# Side-chain swaps on a minibinder for a squalene cyclase domain protein

A tryptophan sits partway along the first helix of our target, a squalene cyclase C-terminal domain-containing protein from Actinomycetes. With a nearby phenylalanine and tyrosine it forms an aromatic patch, bordered by small hydrophobic residues and several arginines.

Target sequence: MSVNAHVLEAFGHWLGSAARDAERYRAAAVRLSGWLVAQQQPDGSWTDRWHASPFYATACCVQALSRFGYGDEAEAAIGRAVEWVLANRRPDGSWGWWRTTDEETAYAMRILLTITSGRSEEAIAGGYRHLSEAIRAGSVVGSGDPPMWHDKDLYSPLAIVHAAVLAALHQAQRLFS

Starting minibinder: MTLKDAQIFAASQSASPEEFREFLEFFERERRRRGVVSDNDNDAIFDIFLEYMHRKFGDDFVL

Co-folded model of the target and the binder:
Amino acid sequence: MSVNAHVLEAFGHWLGSAARDAERYRAAAVRLSGWLVAQQQPDGSWTDRWHASPFYATACCVQALSRFGYGDEAEAAIGRAVEWVLANRRPDGSWGWWRTTDEETAYAMRILLTITSGRSEEAIAGGYRHLSEAIRAGSVVGSGDPPMWHDKDLYSPLAIVHAAVLAALHQAQRLFS
Amino acid sequence: MTLKDAQIFAASQSASPEEFREFLEFFERERRRRGVVSDNDNDAIFDIFLEYMHRKFGDDFVL
């Protein structure tokens, strides 16, 4: 899922700047958008072989569809994903498929930031507090998280995890300031 | 698709400089094999990009 979501996002950006190739990029983007929607799980999530967590795959698909998706079906798919994130919020305001993680909390916040609502804003604030408290406590963000990235074996690329957490905090902070 | 577009995307999807070097070697080899001289033969570059993506990602890439 994540590979095709990344391709949709790239082609969408290039469509805005590359008039000469617009027809091939548009045809590819329309096909990718429809395919991503068709792959959505019944619960509103997506899965991926490159990352064990459905929060990562769902964040990639929502980001691509929200910016460059085609038709009402893409909008409906985003709505289903937001409901899935809200339904899987942990009692302490964090996210994690198997247990609370900083990485998955960041991905959940990124998904919720695509749609403004009262429930989404409350959930984003909870995630923000969770990640902010981890940083304030002097924890290395993501260091206690299980390895979820797949290549030959599962691993945890801390630089990527740190970037995801910082991006989520930055975006959420701008919403509340 | 320009050669620069393909290079930017491949860089974003490479986990290491070695993976990006593999992209560069593949692209140069395929350009030579297909007789693609211009960096602005956008359709030929797009075709090579699709082949690279199928080799790298297999069934995970749908185009």
């Amino acid at each position: 899922m994540s590979v095709n979501a990344h391709v949709l996002e790239a082609f969408g950006h290039w469509l805005g700047s590359a008039a000469r190739d617009a027809e091939r990029y548009r045809a590819a983007a329309v096909r990718l958008s429809g395919w991503l929607v068709a792959q959505q799980q019944p619960d509103g999530s997506w899965t991926d072989r490159w990352h064990a967590s459905p929060f990562y795959a769902t964040a990639c698909c929502v980001q691509a569809l929200s910016r460059f998706g085609y038709g009402d079906e893409a909008e409906a798919a985003i709505g289903r994903a937001v409901e899935w994130v809200l339904a899987n919020r942990r009692p302490d305001g964090s996210w994690g498929w198997w247990r609370t993680t900083d990485e998955e909390t960041a991905y959940a916040m990124r998904i919720l930031l695509t749609i403004t609502s009262g429930r989404s804003e409350e959930a984003i604030a909870g995630g923000y507090r969770h990640l902010s408290e981890a940083i304030r406590a002097g924890s290395v963000v993501g260091s206690g998280d299980p390895p979820m990235w797949h290549d030959k074996d599962l691993y945890s690329p801390l630089a990527i995890v740190h970037a995801a957490v910082l991006a989520a905090l930055h975006q959420a902070q701008r919403l509340f300031s | 698709m320009t050669l620069k577009d393909a290079q930017i995307f491949a860089a974003s999807q490479s986990a290491s400089p070695e993976e990006f070097r593999e992209f560069l070697e593949f692209f140069e080899r395929e350009r030579r094999r297909r007789g693609v001289v211009s960096d602005n033969d956008n359709d030929a570059i797009f075709d090579i990009f699709l082949e690279y993506m199928h080799r790298k990602f297999g069934d995970d890439f749908v185009l």

Every structure here is computed, and every effect comes from comparing modelled interfaces rather than from measurement. Each variant is built on and judged against the incumbent, the best design so far. Swaps always refer to binder residues.

## D5E + L63A

Binder D5, in helix 1, touches target W14 and hydrogen-bonds to Y25. The binder's last residue, L63, lies against target F11, A28, R31 and L32. Is binding after D5E + L63A up, down or flat?

Prediction: Flat, and the incumbent stays.

E5 keeps the aspartate's contacts but approaches the like-charged target D21, while A63 reaches only L32. The contacts don't explain why this costs so little.

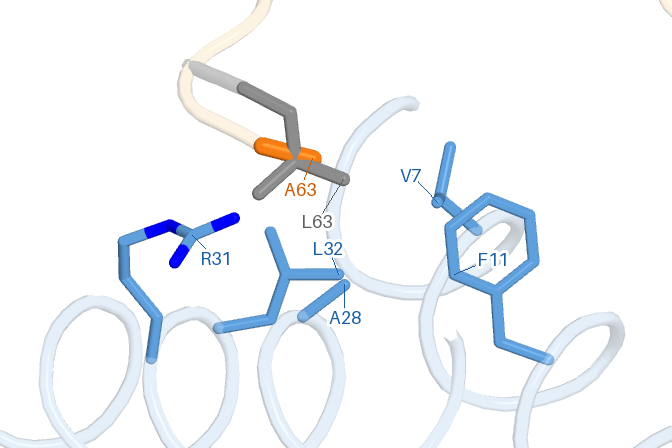
L63A beside target F11, A28, R31 and L32, with the old side chain gray, the new one orange and target residues blue. Only one of the repeated predictions is pictured each time, with dashes for its possible hydrogen bonds; a bond that most other predictions lack is treated as absent in the text.

## F57V + V62N

Binder F57, in helix 3, rests on target V3 and W50. In the tail, V62 touches target N4 and W35, its backbone hydrogen-bonding to N4 and R31. What does F57V + V62N mean for binding?

Prediction: Reduced binding.

The model cannot place this variant reliably. Shrinking one hydrophobic side chain and making another polar may loosen this end of the interface.

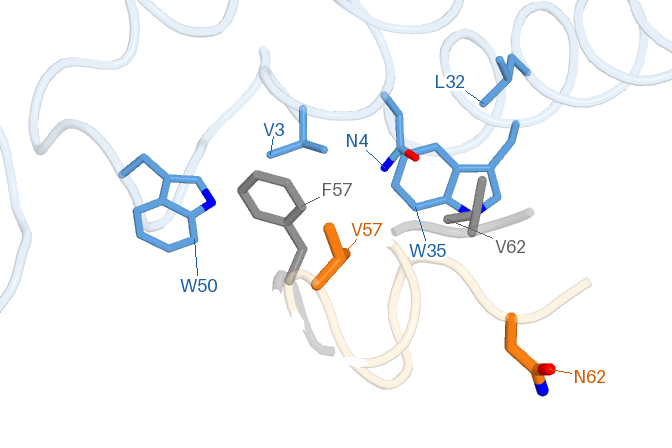
F57V + V62N laid onto the incumbent's pose, near target V3, N4, W35 and W50.

## Q13L + D47E

Binder Q13, in helix 1, grazes target H6, and D47, in helix 3, forms a salt bridge with target R24. True or false: Q13L + D47E makes a weaker binder.

Prediction: True, it becomes weaker.

The pose is uncertain. Glutamate keeps the charge but might overshoot the arginine, though the leucine could equally be responsible.

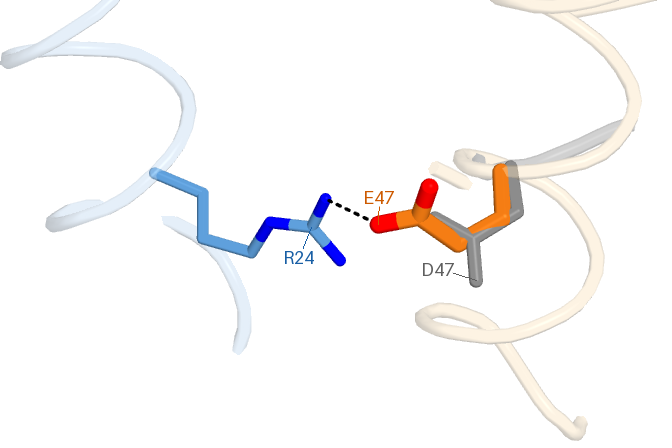
D47E beside target R24.

## Q7M + E18R + V62I

Binder Q7 (helix 1) and E18 (helix 2) have no lasting target contact, while V62 sits against target N4 and W35. Does Q7M + E18R + V62I weaken or strengthen binding?

Prediction: It strengthens binding, and this becomes the incumbent.

M7 meets target F11, R18 brushes D151, and I62 adds L32 while keeping its backbone hydrogen bonds. The pose shifts, bringing binder L3 onto target W14 and Y25. Fuller hydrophobic coverage is a plausible reason, but no swap can be credited alone.

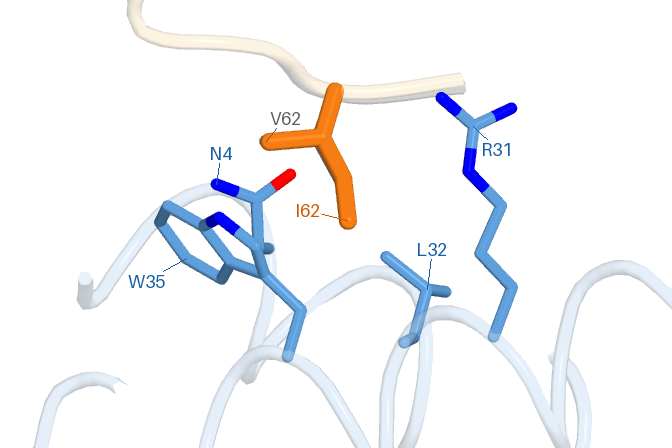
V62I among target N4, R31, L32 and W35.

## F9W

In the shifted pose, binder F9 in helix 1 lies over target E9 and A10. Is F9W likely to harm binding?

Prediction: Yes, likely harmful.

No trustworthy pose emerges. Tryptophan's larger ring system may not fit where the two helices meet.

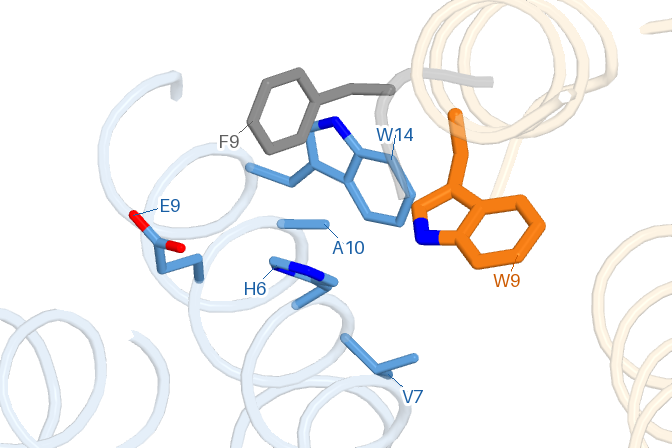
F9W near target H6, E9, A10 and W14.

## L3I + F49L + L50I

Binder L3, in helix 1, nestles against target W14 and Y25. In helix 3, F49 covers target V7 and L50 skims R24. Would L3I + F49L + L50I be an upgrade?

Prediction: No, a downgrade.

The binder's placement becomes doubtful. All three positions stay hydrophobic, so shape may be the issue: isoleucine branches closer to the backbone than leucine, and leucine lacks phenylalanine's flat face.

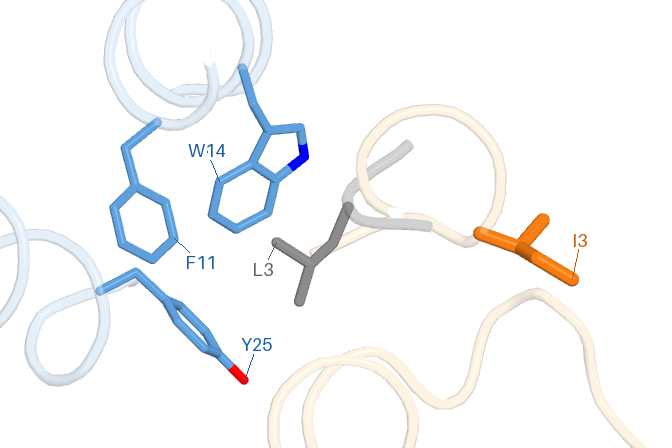
L3I laid onto the incumbent's pose, beside target F11, W14 and Y25.

## F46M + F57V + I62W

Binder F46, in helix 3, contacts target F11, R24 and Y25. F57 leans on target V3 and W50, and I62 on N4, L32 and W35. With F46M + F57V + I62W, does binding go up, go down or stay flat?

Prediction: Down, by a long way.

The model finds no convincing arrangement. Removing aromatic rings while forcing a bulky one into the tail could disturb several patches at once.

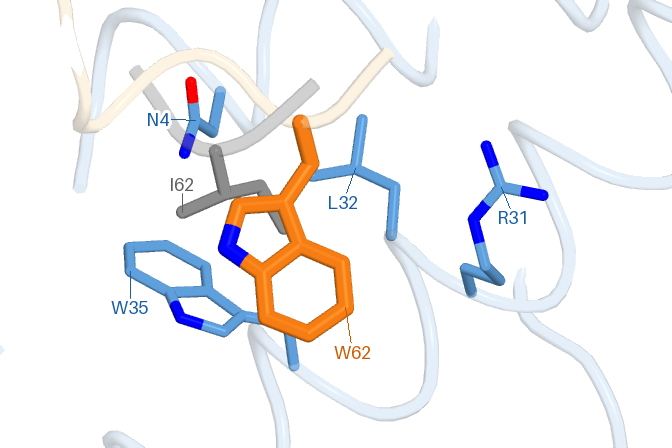
I62W among target N4, R31, L32 and W35.

## F9W + K56I

Binder F9 sits over target E9 and A10, while K56, in helix 3, makes no consistent target contact. How would you sum up the effect of F9W + K56I?

Prediction: Reduced binding.

The pose is unreliable, as with F9W alone. The tryptophan could account for the loss, so we learn little about K56I.

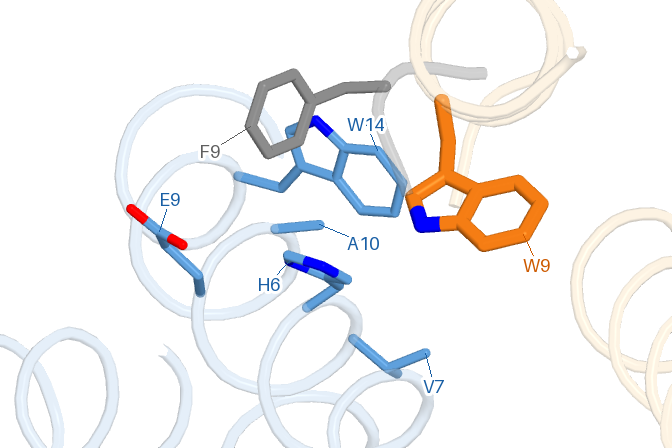
F9W beside target V7, E9 and A10.

## A10G + F61L

Binder A10, in helix 1, presses on target V7, and F61 in the tail lightly touches target V3, N4 and V7. True or false: A10G + F61L weakens binding.

Prediction: True, it becomes much weaker.

There is no dependable pose to inspect. Glycine removes a contacting methyl group and tends to destabilize helices, and losing the ring at 61 may add to the damage.

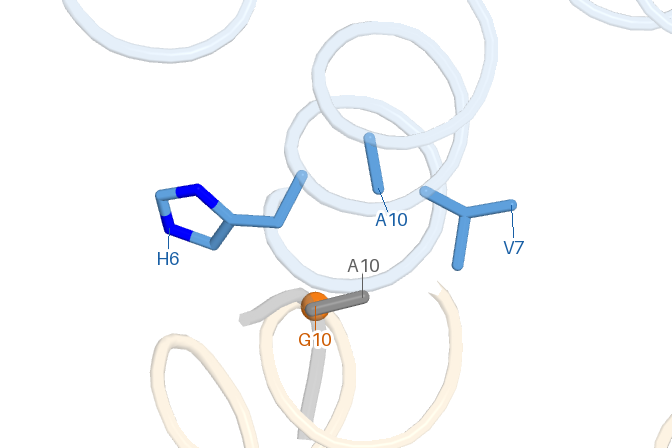
A10G facing target H6, V7 and A10.

## Q13K + A15L

Binder Q13 now rests on target H6, with a backbone hydrogen bond to it. A15, in the following loop, has no regular target partner. Will Q13K + A15L weaken binding or strengthen it?

Prediction: It strengthens binding, and both swaps carry forward.

K13 keeps the H6 contacts and forms a salt bridge with target E9, while L15 stays off the target. Binder F9 also picks up target H13, and binder S14 reaches V3. The charge pairing may help, though it isn't tested separately.

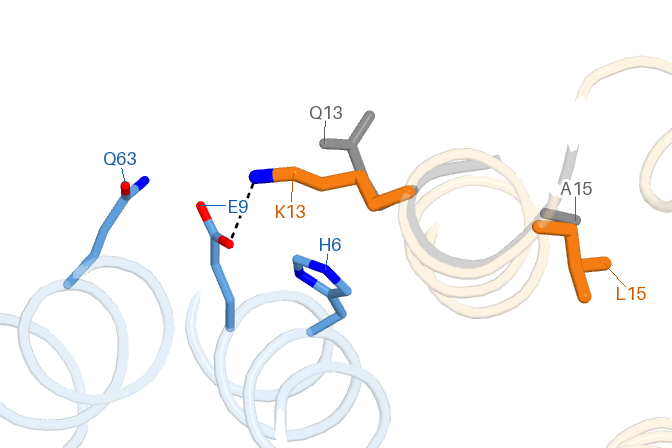
Q13K + A15L with target H6, E9 and Q63.

## F46I + M53Q + L63F

Binder F46 spans target F11, R24 and Y25. M53, also in helix 3, just reaches target V3, and L63 touches A28 and L32. Should we expect F46I + M53Q + L63F to hurt binding?

Prediction: Yes, likely very harmful.

The model cannot settle on a pose. Both variants that replace F46 fare very badly, hinting that its ring suits the aromatic patch, but both carry other swaps.

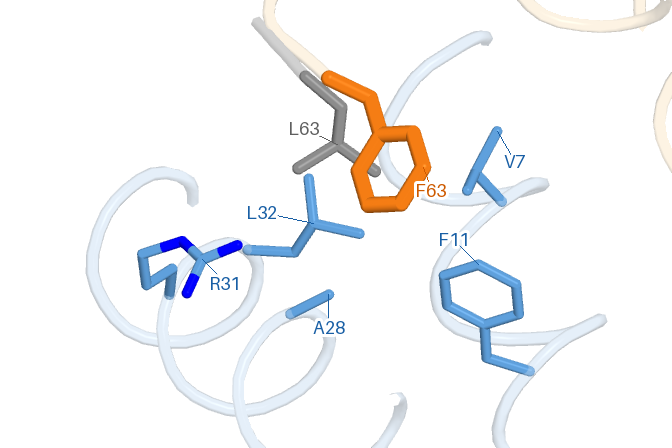
L63F near target F11, A28, R31 and L32.

## F57L + D60S

Binder F57 touches target V3 and W50, and D60 in the tail makes a backbone hydrogen bond with target N4. Suppose we swap in F57L + D60S: is that an upgrade?

Prediction: No, a downgrade.

S60 keeps the hydrogen bond, but L57 holds only V3. Losing the aromatic contact with W50 may matter, as may removing a negative charge near target R49.

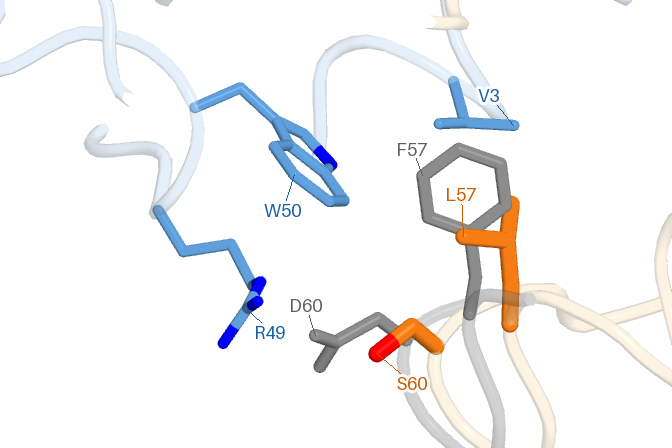
F57L + D60S with target V3, R49 and W50.

## S14T + D60N + I62M

Binder S14 touches target V3 and D60 hydrogen-bonds to N4. I62 fits against target N4, L32 and W35, with backbone bonds to N4 and R31. Up, down or flat after S14T + D60N + I62M?

Prediction: Sharply down.

T14 and N60 keep their predecessors' contacts, but M62 loses the packing against N4 and the bond to R31. Flexible methionine may seat the tail less well, and position 60 again loses its charge.

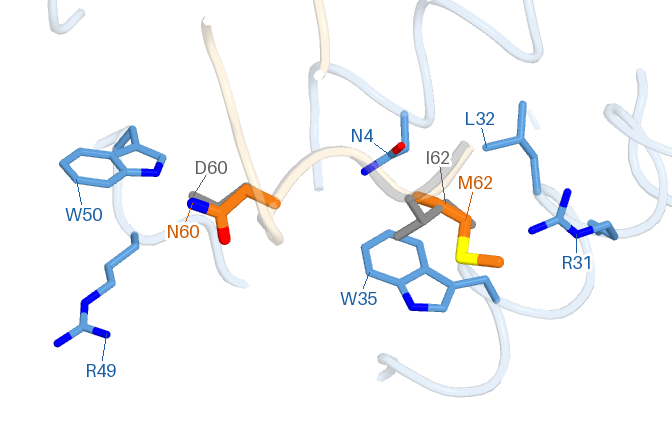
D60N + I62M with target N4, R31, L32, W35 and R49.

## A6I + F49D

Binder A6, in helix 1, faces target A10 and W14, while F49 covers target V7. What is the consequence of A6I + F49D for binding?

Prediction: Reduced binding.

I6 keeps the alanine's partners, but D49 leaves V7 and only grazes Y25. Binder A10 also loses target V7. Despite gains elsewhere, a charge probably suits this hydrophobic stretch poorly.

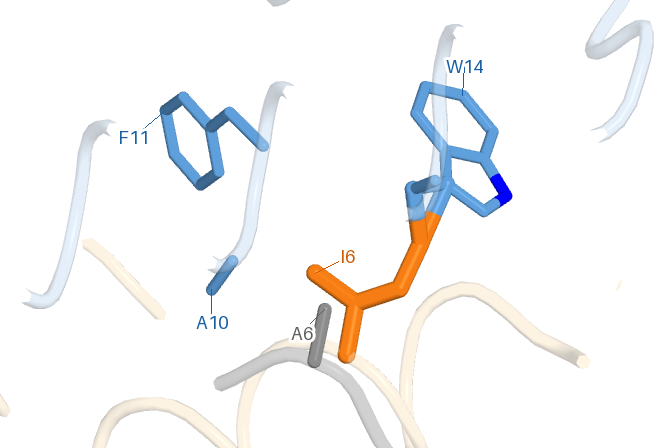
A6I beside target A10, F11 and W14.

## E19S + K56I

Binder E19, in helix 2, sits near the like-charged target D151, and K56 brushes target W50. True or false: E19S + K56I gives a weaker binder.

Prediction: False, it gives a stronger one, which takes over as incumbent.

S19 makes no lasting contact and I56 still only brushes W50. In the tail, binder F61 gains target V3, and L63 gains F11 and R31. Relief of charge repulsion and a better-seated tail are both plausible causes.

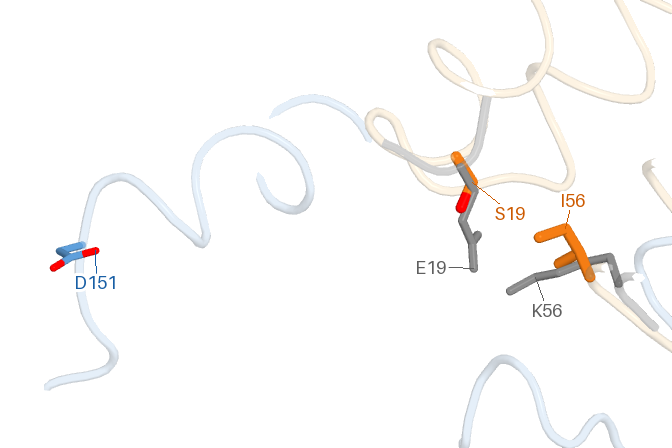
E19S + K56I, with target D151.

## L50R

Binder L50, in helix 3, makes only glancing contact with target R24. Does L50R weaken or strengthen binding?

Prediction: It strengthens binding, and R50 joins the incumbent.

The arginine has no stable target partner. Binder A6 even loses target W14, and K13 its backbone bond to H6, so the contacts don't explain the gain.

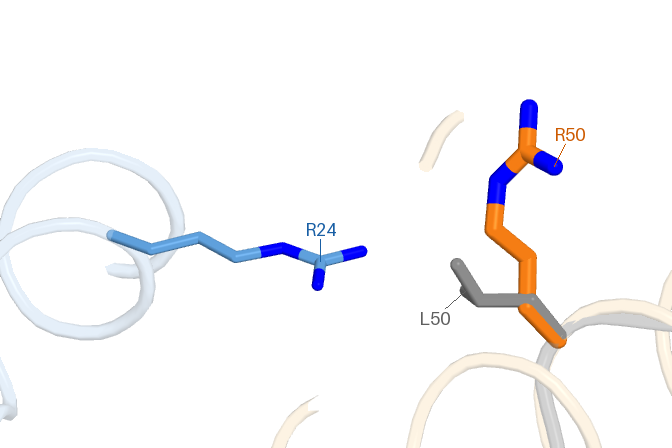
L50R near target R24.

## N40L + H54K

Neither binder N40, in a loop, nor H54, in helix 3, touches the target consistently. Is N40L + H54K likely to be harmful?

Prediction: No, likely neutral, so the incumbent remains.

L40 skims target R20, K54 stays clear, and binder F61 loses target V7. Both swapped positions seem too peripheral to matter much.

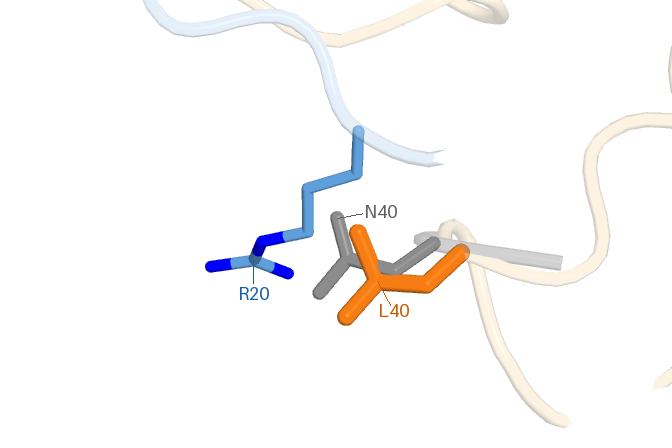
N40L near target R20.

## F49W

Binder F49 lies against target V7. Would swapping in F49W be an upgrade?

Prediction: No, a downgrade.

W49 still reaches V7, but binder F61 loses target V3 and V7, even as helix 1 regains some contacts. The larger ring may nudge the tail aside.

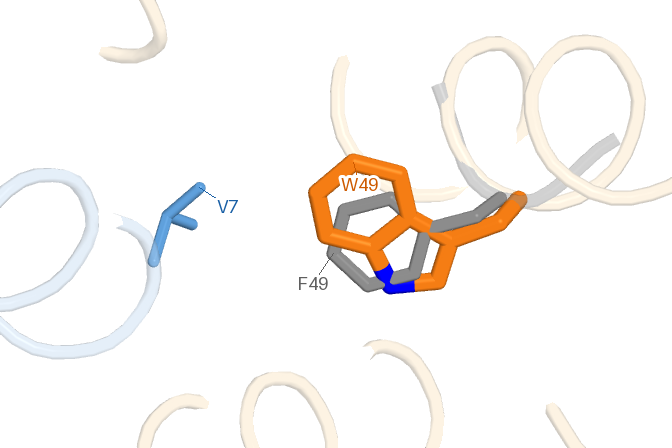
F49W against target V7.

## R18D + N42D + D43E

Binder R18 is currently off the target. In helix 3, N42 touches and hydrogen-bonds to target Y25, while D43 hydrogen-bonds to Y25 and forms a salt bridge with R24. Is binding after R18D + N42D + D43E up, down or flat?

Prediction: Down.

D18 stays off the target and D42 only grazes W14, R20 and Y25. E43 keeps the R24 salt bridge, but binder D47 loses its own, and the hydrogen bonds from 42 and 43 to Y25 vanish. This polar network probably depends on precise geometry.

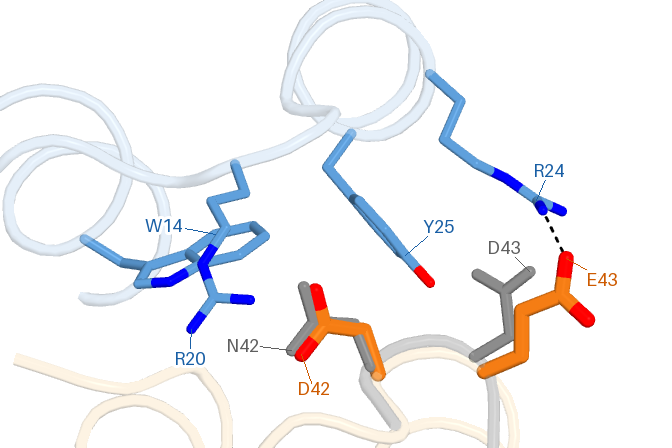
N42D + D43E with target W14, R20, R24 and Y25.

## What this target wants from a binder

The best design combines Q7M + Q13K + A15L + E18R + E19S + L50R + K56I + V62I. It is predicted to bind far better than the starting design, with a confidently modelled interface.

Final sequence: MTLKDAMIFAASKSLSPRSFREFLEFFERERRRRGVVSDNDNDAIFDIFREYMHRIFGDDFIL

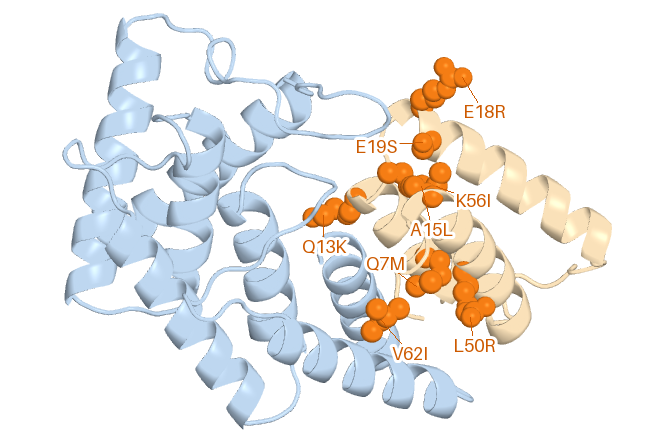
The final complex, with the target pale blue, the binder pale orange and side chains that differ from the start shown as orange spheres.

The predictions favor well-fitted hydrophobic coverage. Binder L3, M7 and F46 cover the target's aromatic patch of F11, W14 and Y25. Along the target's first helix they favor binder F9 over E9 and A10, and binder A10 and F49 against V7. Further on, binder F57 meets target V3 and W50, F61 meets V3 and V7, I62 meets L32 and W35, and L63 meets F11, A28 and L32, although position 63 tolerated alanine in the starting design.

Around this core they favor short polar side chains: binder D43 and D47 at target R24, N42 at Y25, D60 at R49 and W50, and S16 at D151. Binder K13 rests on target H6, though its salt bridge with E9 is absent from the final model. Arginine is preferred to leucine at binder position 50, for reasons the contacts leave open.

The clearest thing to avoid is tryptophan at binder position 9 or 49, since each lowers predicted binding on its own. More tentatively, because these swaps came in groups, the predictions argue against removing the rings at 46, 49, 57 and 61, putting glycine at 10, neutralizing D60, lengthening the acids that face target R24, or leaving a negative charge at 19 near target D151.